# Fitting a minibinder to the G domain of SEY1

A tryptophan on a beta strand marks the site explored here, in the GB1/RHD3-type G domain of Protein SEY1 homolog 1 from Entamoeba histolytica. Nearby lies a helix bearing both hydrophobic and charged side chains.

Target sequence: GFNYNMLSILGPQNSGKSTLLNYLFDTDFAVLNEKNGRQRTTRGVWLGLVGDRKDIIIMDLEGSDGSIREDDLSFERKISLFSLSVCSVLMVNIWSHDVGRYGASNMSLLKNIFELNLQLFQKEDSPKTLILFVIRDRDQRKPFENTKSVLLEDIMKIWESVARPECFKRAPIDKFFDLEFTSLPHFKHDKELFIQEAKELKKRFDCKNQNTYFRPIY

Starting 78-residue minibinder: MTDSERAFMKFMDATVEFVIARGVFVFIDEDGDIVDVWRYDPDAPDGISGRVSAPLDPDADLSEEEIDELLQEILDQR

In silico complex, binder last:
Amino acid sequence: GFNYNMLSILGPQNSGKSTLLNYLFDTDFAVLNEKNGRQRTTRGVWLGLVGDRKDIIIMDLEGSDGSIREDDLSFERKISLFSLSVCSVLMVNIWSHDVGRYGASNMSLLKNIFELNLQLFQKEDSPKTLILFVIRDRDQRKPFENTKSVLLEDIMKIWESVARPECFKRAPIDKFFDLEFTSLPHFKHDKELFIQEAKELKKRFDCKNQNTYFRPIY
Amino acid sequence: MTDSERAFMKFMDATVEFVIARGVFVFIDEDGDIVDVWRYDPDAPDGISGRVSAPLDPDADLSEEEIDELLQEILDQR
Repeated sequence: GFNYNMLSILGPQNSGKSTLLNYLFDTDFAVLNEKNGRQRTTRGVWLGLVGDRKDIIIMDLEGSDGSIREDDLSFERKISLFSLSVCSVLMVNIWSHDVGRYGASNMSLLKNIFELNLQLFQKEDSPKTLILFVIRDRDQRKPFENTKSVLLEDIMKIWESVARPECFKRAPIDKFFDLEFTSLPHFKHDKELFIQEAKELKKRFDCKNQNTYFRPIY
Repeated sequence: MTDSERAFMKFMDATVEFVIARGVFVFIDEDGDIVDVWRYDPDAPDGISGRVSAPLDPDADLSEEEIDELLQEILDQR
């Protein structure tokens, strides 16, 4: 809605999304997953109003855990269309150990988003969606730049693989999207550091901060 | 965009407005049904959880007001 910041999050069911969302937005999505019996194969979308000022709509895009089937394409396309039309931030939650494994399950939704953007929004001045990669279980002993570079290579392979109009055959990804990368340490093994860094990351979702991830809606 | 996609976008817009207005969480399944609604309330031991089993096609028998009434009835059963 008007004056609300909307954010979509991608990641398979076992990607730690609930932990991330709980620490970033002070919600208890774990209650949703456990008490409501969501272990089934049912795909869907969770929507909720969150944030310290209740100004953030979260859309949790369920169903990208490697079981993508062709009979699911209609719903995935509809959700991707809605996300592109209303969200300024698309958050991709990914384990550090999955970086470099092209074809990971959460990449099908990203591929759909790339294709839809290229096919439907062909204006030169189209607003850019921010794709924010949150890399989980960061190895503290390695420079983050190494992991970021490998992930970017994975993303560029997907970008080069998507169907597109001829006028965008050579279009660079940064014409259509902003890409940002951040990380969090291991939740269990580095819990105090995780909490500290999640608290700092949370500030990036405050629309009044100069370094906010949210784009101006108007 | 197909007519089905336009209907879905309209349905999603109405659902977002409901979420904003009521401060609730909803789950929409791949058939377009709202199958769970709840509210986090720190003063309550449990949230409200419910299920709407009717199809929520914008061109069907249910208006936005009818959807809101169903969801409110579920919330009131806590």

In the starting model, the binder's first helix lay against the target's F75, K78, L81 and F82. Its first strand paired with the target strand carrying that tryptophan, W46. All structures and effects described here were computed, and none was confirmed by experiment.

Round 1. V24->P in a binder loop and V26->Y in the first strand made predicted affinity far lower. V26 had formed a backbone hydrogen bond with target L47, while V24 only grazed that region. The variant could not be placed reliably, so its contacts offered no explanation.

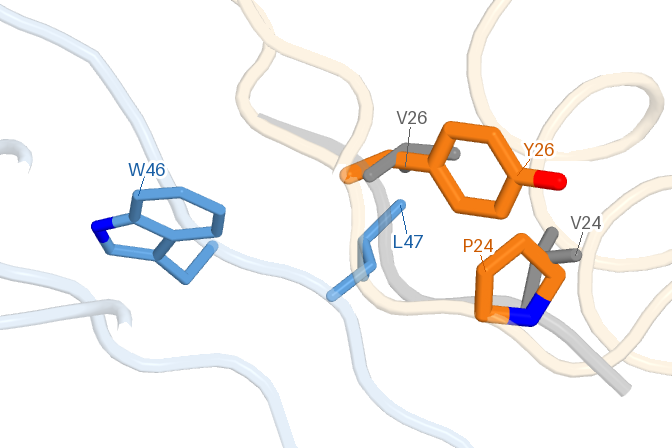
V24->P and V26->Y near target W46 and L47, with old side chains in gray, new ones in orange and target residues in blue. Dashes in these pictures mark polar contacts in a single prediction; some don't hold up in repeat predictions, and the text doesn't count them.

Round 2. With M12->L in the first helix and F25->W in the strand, predicted affinity was about the same. Leucine kept target F82 but lost L47. Tryptophan added target W46 and L47 to the phenylalanine's contacts with F29, G48 and V50, yet the pair brought no net benefit.

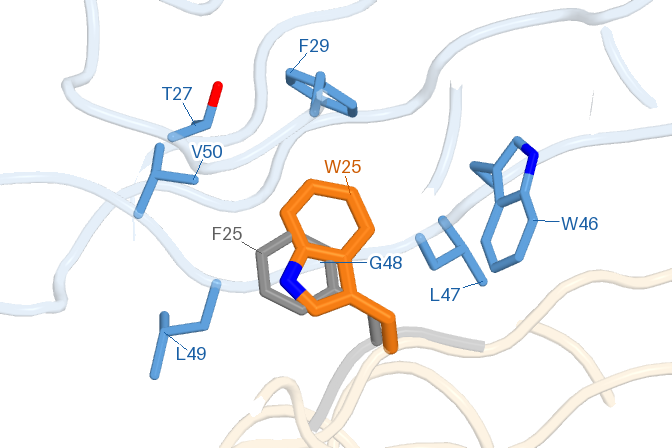
F25->W beside target F29, W46, L47, G48 and V50.

Round 3. Predicted affinity was lower after S4->D, V26->Y, D29->P and E30->K. On the helix, D4 turned a hydrogen bond with target K78 into a salt bridge. The binder shifted, however, and positions 26 and 30 lost their backbone bonds to target L47 and R43. That loss may have outweighed the new packing of Y26 around target W46 and of P29 on target F75.

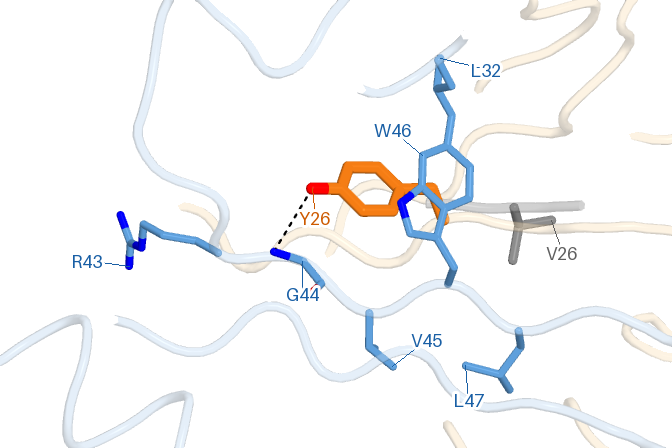
V26->Y with target L32 and the stretch from R43 to L47.

Round 4. The strand replacements I28->S and E30->H left predicted affinity essentially unchanged. Both positions gave up backbone bonds, to target V45 and R43 respectively, and the binder moved. Removing the negative E30 from beside target D72 may have offset the cost.

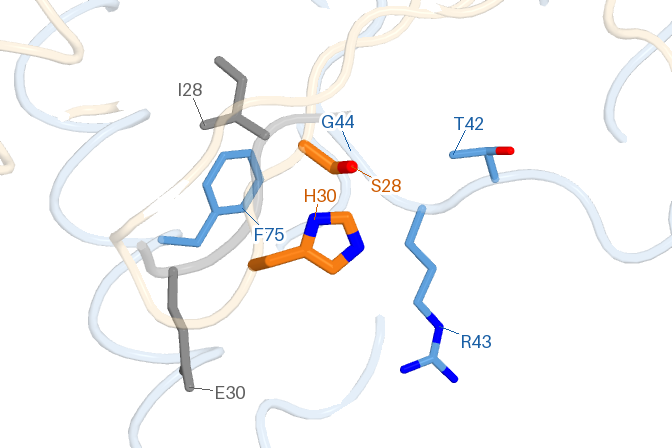
I28->S and E30->H near target R43, G44 and F75, with the old binder overlaid on the new pose.

Round 5. M1->I and M12->Y gave a much lower predicted affinity. M1 had rested on target L81, and M12 on L47 and F82. A rigid tyrosine might fit poorly where methionine could bend, but no dependable complex emerged to show which replacement was responsible.

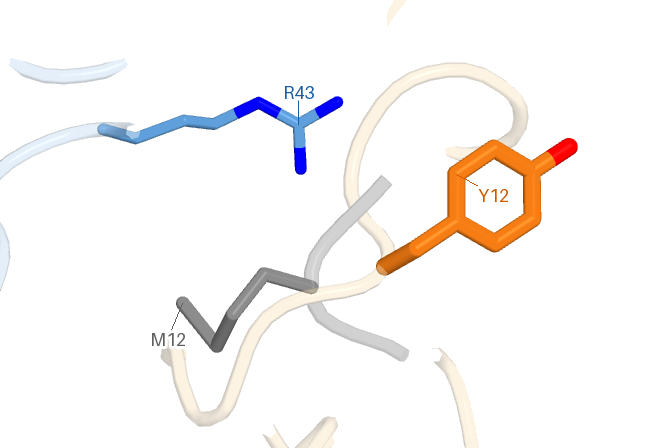
M12->Y and target R43, with the old binder overlaid on the new pose.

Round 6. F25->L alone made predicted affinity higher, and this design became the current lead. Phenylalanine had touched target F29, G48 and V50, whereas leucine settled against W46 and G48. Next door, binder V24 gained a backbone bond to target L49, suggesting that the smaller side chain let the two backbones fit together more closely.

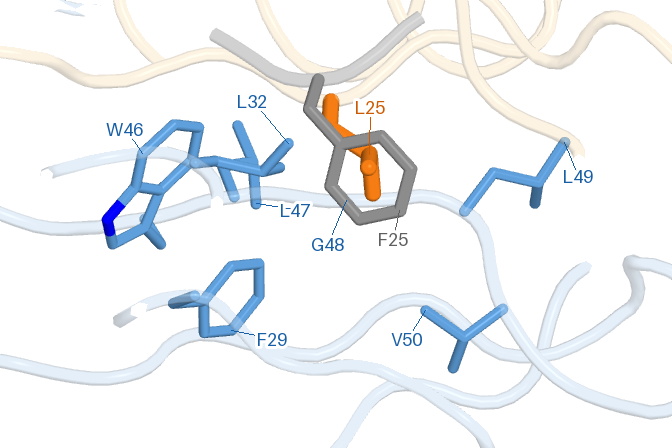
F25->L among target F29, W46, G48, L49 and V50.

Round 7. Against the new lead, V24->P with F27->L sent predicted affinity far lower. Proline has no backbone NH to donate, and the bond from position 24 to target L49 disappeared. L27 still met target G44, V45 and W46 but no longer reached R38. Either loss could have mattered.

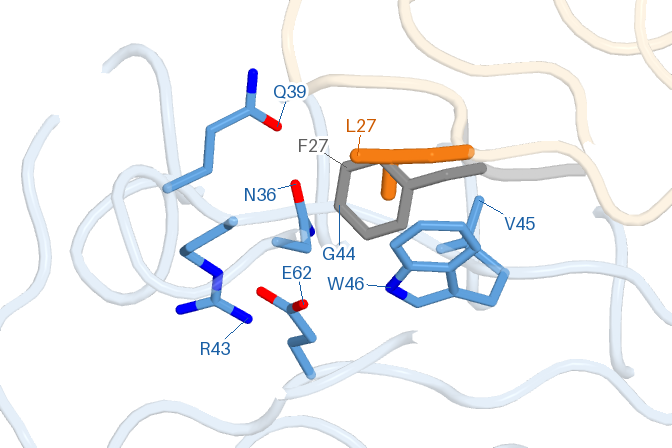
F27->L beside target G44, V45 and W46.

Round 8. Pairing E5->D with V26->Y resulted in far lower predicted affinity. The shorter acid on the binder helix kept its salt bridge to target R77 but stopped touching K78. Y26 retained the backbone bond to target L47 while losing the packing against it. With both polar links intact, poorer side-chain fit was a plausible cause.

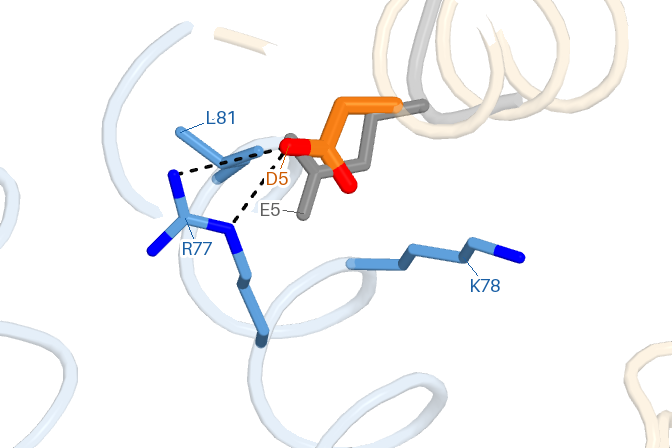
E5->D facing target R77, K78 and L81.

Round 9. M12->L by itself made no real difference to predicted affinity. Leucine held on to target F82 and picked up I79, which binder F8 let go. Either hydrophobic side chain seemed adequate against this part of the target helix.

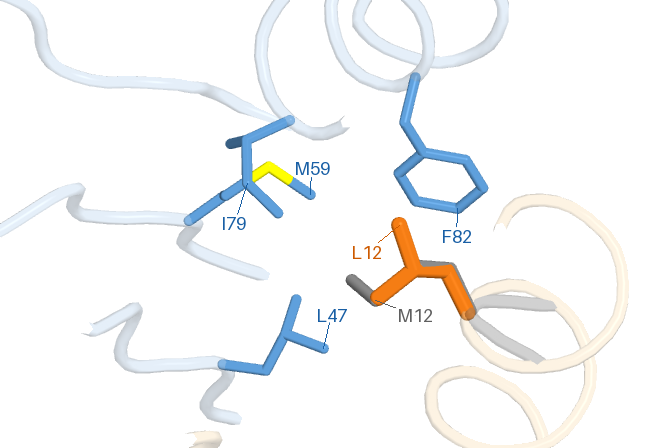
M12->L among target L47, M59, I79 and F82.

Round 10. Predicted affinity stayed level with G32->L, in the loop after the first strand. Glycine had only brushed target F75, while leucine lay against F75 and K78. Binder F8 lost its own contact with F75, so the gain may have been merely a trade.

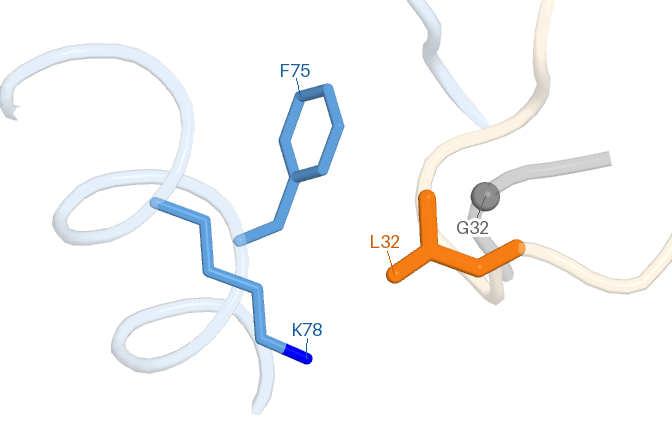
G32->L next to target F75 and K78.

Round 11. E17->R, V24->P, D29->P and D76->E together gave higher predicted affinity, and all four entered the current lead. P24 gave up the bond to target L49 and packed on W46, while P29 met target F75. R17 largely withdrew from target F2, and position 76 stayed off the interface. The strand pairing also slid by two residues: binder L25 and F27 now bonded to target L47 and V45, the original roles of V26 and I28. This new register might explain why P24 was accommodated here, unlike in rounds 1 and 7.

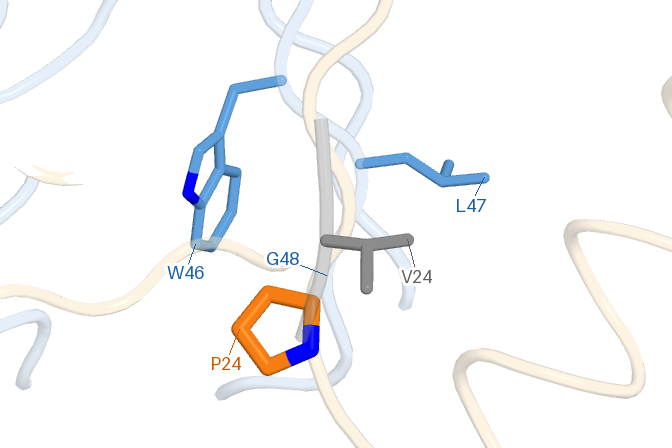
V24->P near target W46, L47 and G48, with the old binder overlaid on the new pose.

Round 12. Tried alone on this lead, V26->Y left predicted affinity about where it was. Valine had scarcely reached the target, whereas tyrosine covered its G44, V45 and W46 and hydrogen-bonded to R40 and E62. Losses elsewhere, including binder F27's packing on target L47, may have cancelled these gains.

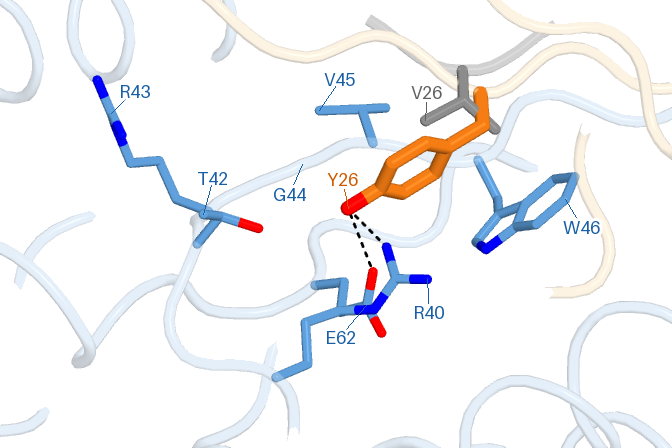
V26->Y with target R40, G44, V45, W46 and E62.

Round 13. The set V16->M, P24->L, P29->K and G32->E produced little change in predicted affinity. M16 exchanged target F2 and F82 for M6, the proline contacts with target W46 and F75 faded, and E32 found no lasting partner. The binder shifted and lost L25's bond to target L47. The contacts did not explain why this cost so little.

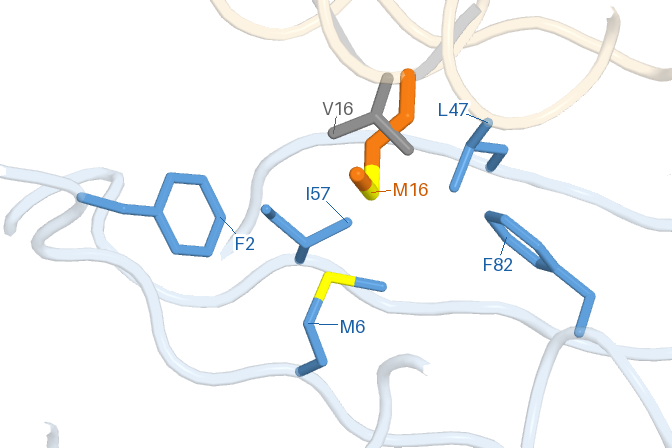
V16->M among target F2, M6, L47, I57 and F82.

Round 14. Restoring phenylalanine through L25->F made predicted affinity lower. The ring touched target T27, L32, W46 and G48, but the binder moved, and positions 25 and 27 lost their backbone bonds to target L47 and V45. As in round 6, leucine appeared to suit the strand pairing better.

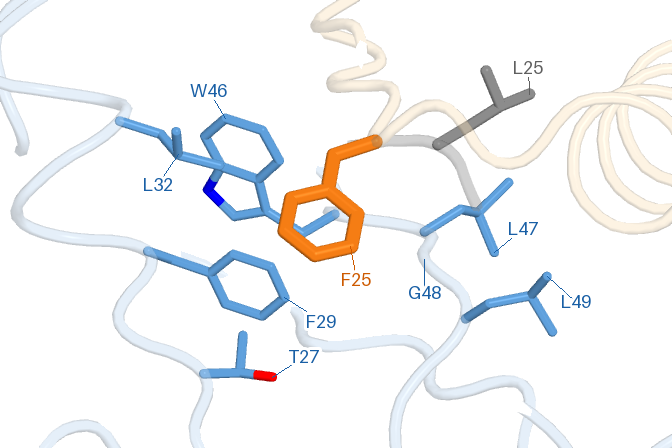
L25->F near target T27, L32, W46 and G48, with the old binder overlaid on the new pose.

Round 15. Another reversal, P29->D, left predicted affinity far lower. Proline's packing on target F75 dwindled to a glancing touch, and the shifted binder lost the bond from L25 to target L47. Proline may have helped hold the strand in register. Since lysine was tolerated among the replacements of round 13, aspartate's charge may also have been unwelcome near the target's acidic E70 to D72.

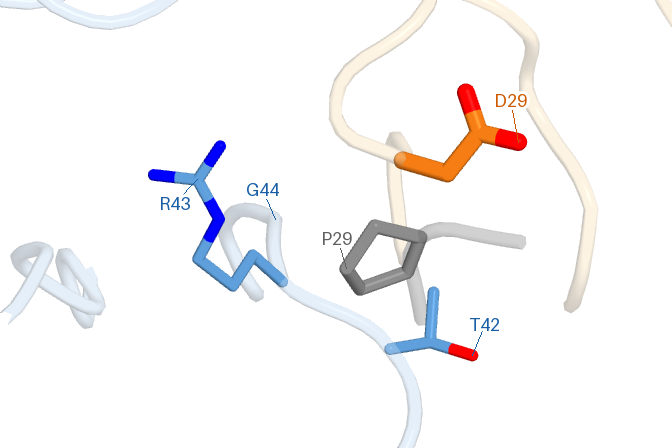
P29->D by target T42, R43 and G44, with the old binder overlaid on the new pose.

Round 16. Predicted affinity was higher with V26->Y and G32->L together, and both joined the current lead. Y26 lay across target G44, V45 and W46, which valine had hardly touched. Binder L32 reached target E70, where glycine had offered nothing. Tyrosine alone had been neutral on the same lead, so the gain seemed to need the leucine, on its own or in combination.

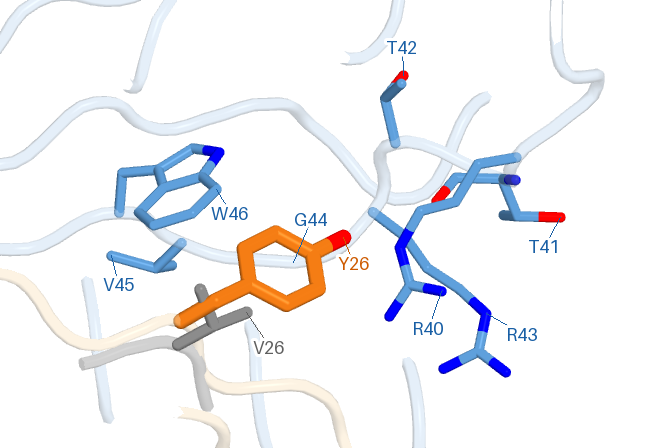
V26->Y along the target stretch from R40 to W46.

Round 17. Four helix replacements, S4->W, F8->P, D13->L and I20->S, drove predicted affinity far lower. S4 had hydrogen-bonded to target K78, F8 had nestled among F75, K78 and I79, and I20 had covered Y4 and I57; D13 was peripheral. No trustworthy pose remained. A helix-breaking proline and lost hydrophobic packing were likely contributors.

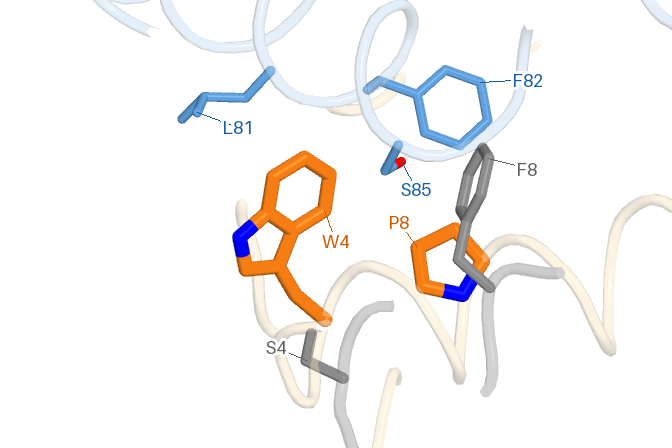
F8->P and S4->W with target L81, F82 and S85, the old binder overlaid on the new pose.

Round 18. L25->Q combined with P29->T yielded lower predicted affinity. Glutamine touched target F29, W46 and G48 but lacked leucine's backbone bond to L47. Threonine met target T42 in place of R43 and F75. Both ends of the binder strand had changed, and either could have caused the accompanying shift in pose.

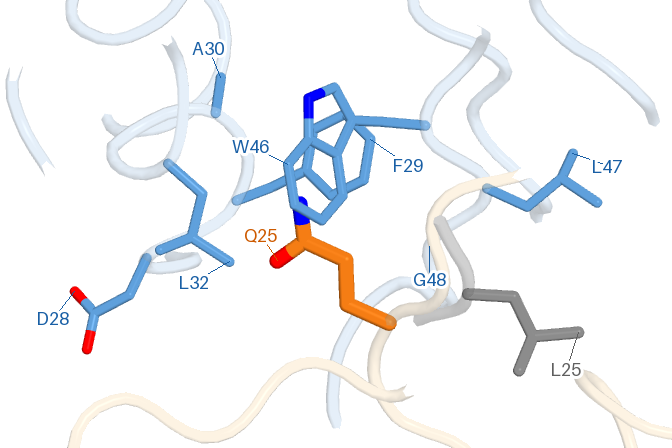
L25->Q near target F29, W46, L47 and G48, with the old binder overlaid on the new pose.

Round 19. After M12->L and T15->Y in the helix, predicted affinity was much lower. M12 had packed on target F82, T15 had skimmed target L47, and the variant found no convincing placement. Because L12 was tolerated in earlier designs, crowding by the tyrosine was the likelier cause.

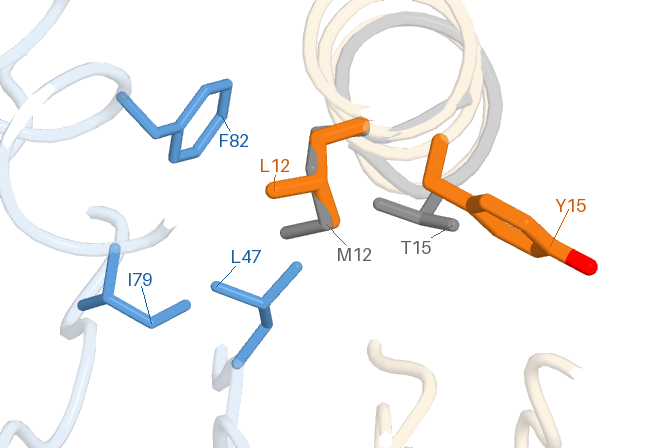
M12->L and T15->Y near target L47, I79 and F82.

The best design overall came from round 16, with a predicted affinity far higher than that of the start and a confidently modelled interface. It carried E17->R, V24->P, F25->L, V26->Y, D29->P, G32->L and D76->E.

Final sequence: MTDSERAFMKFMDATVRFVIARGPLYFIPEDLDIVDVWRYDPDAPDGISGRVSAPLDPDADLSEEEIDELLQEILEQR

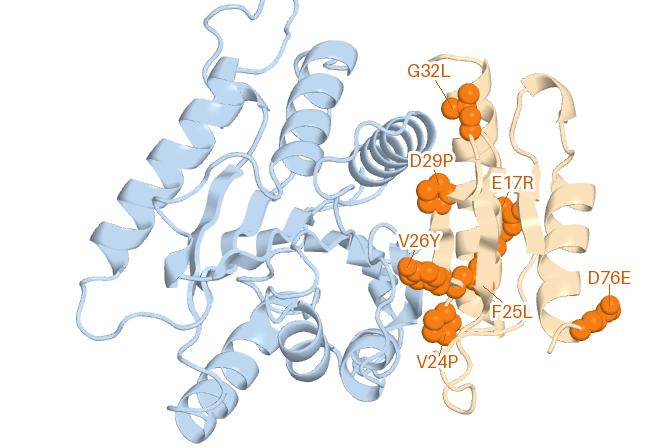
The final complex, with the target in pale blue, the binder in pale orange and side chains that differ from the start as orange spheres.

Above all, the predictions favored a binder strand that paired well with the target's, through backbone bonds from positions 25 and 27 to target L47 and V45. Leucine was preferred to phenylalanine at 25, and proline to aspartate at 29, beside target F75. In that register, binder P24 and Y26 could pack on target W46, and the ring of F27 on V45, L47 and F75. Leucine at binder position 32 helped in company with Y26.

Along the helix, the favored design kept hydrophobic side chains at 8, 9, 12, 16, 19 and 20, with S4 and the acidic E5 meeting target K78 and R77. The predictions argued against aspartate at 29 in the final register and, less certainly, against tyrosine at 12 or 15, proline within the helix, and proline at 24 while that backbone still bonded to target L49. Extra side-chain contacts tended not to raise predicted affinity when they came at the expense of strand pairing.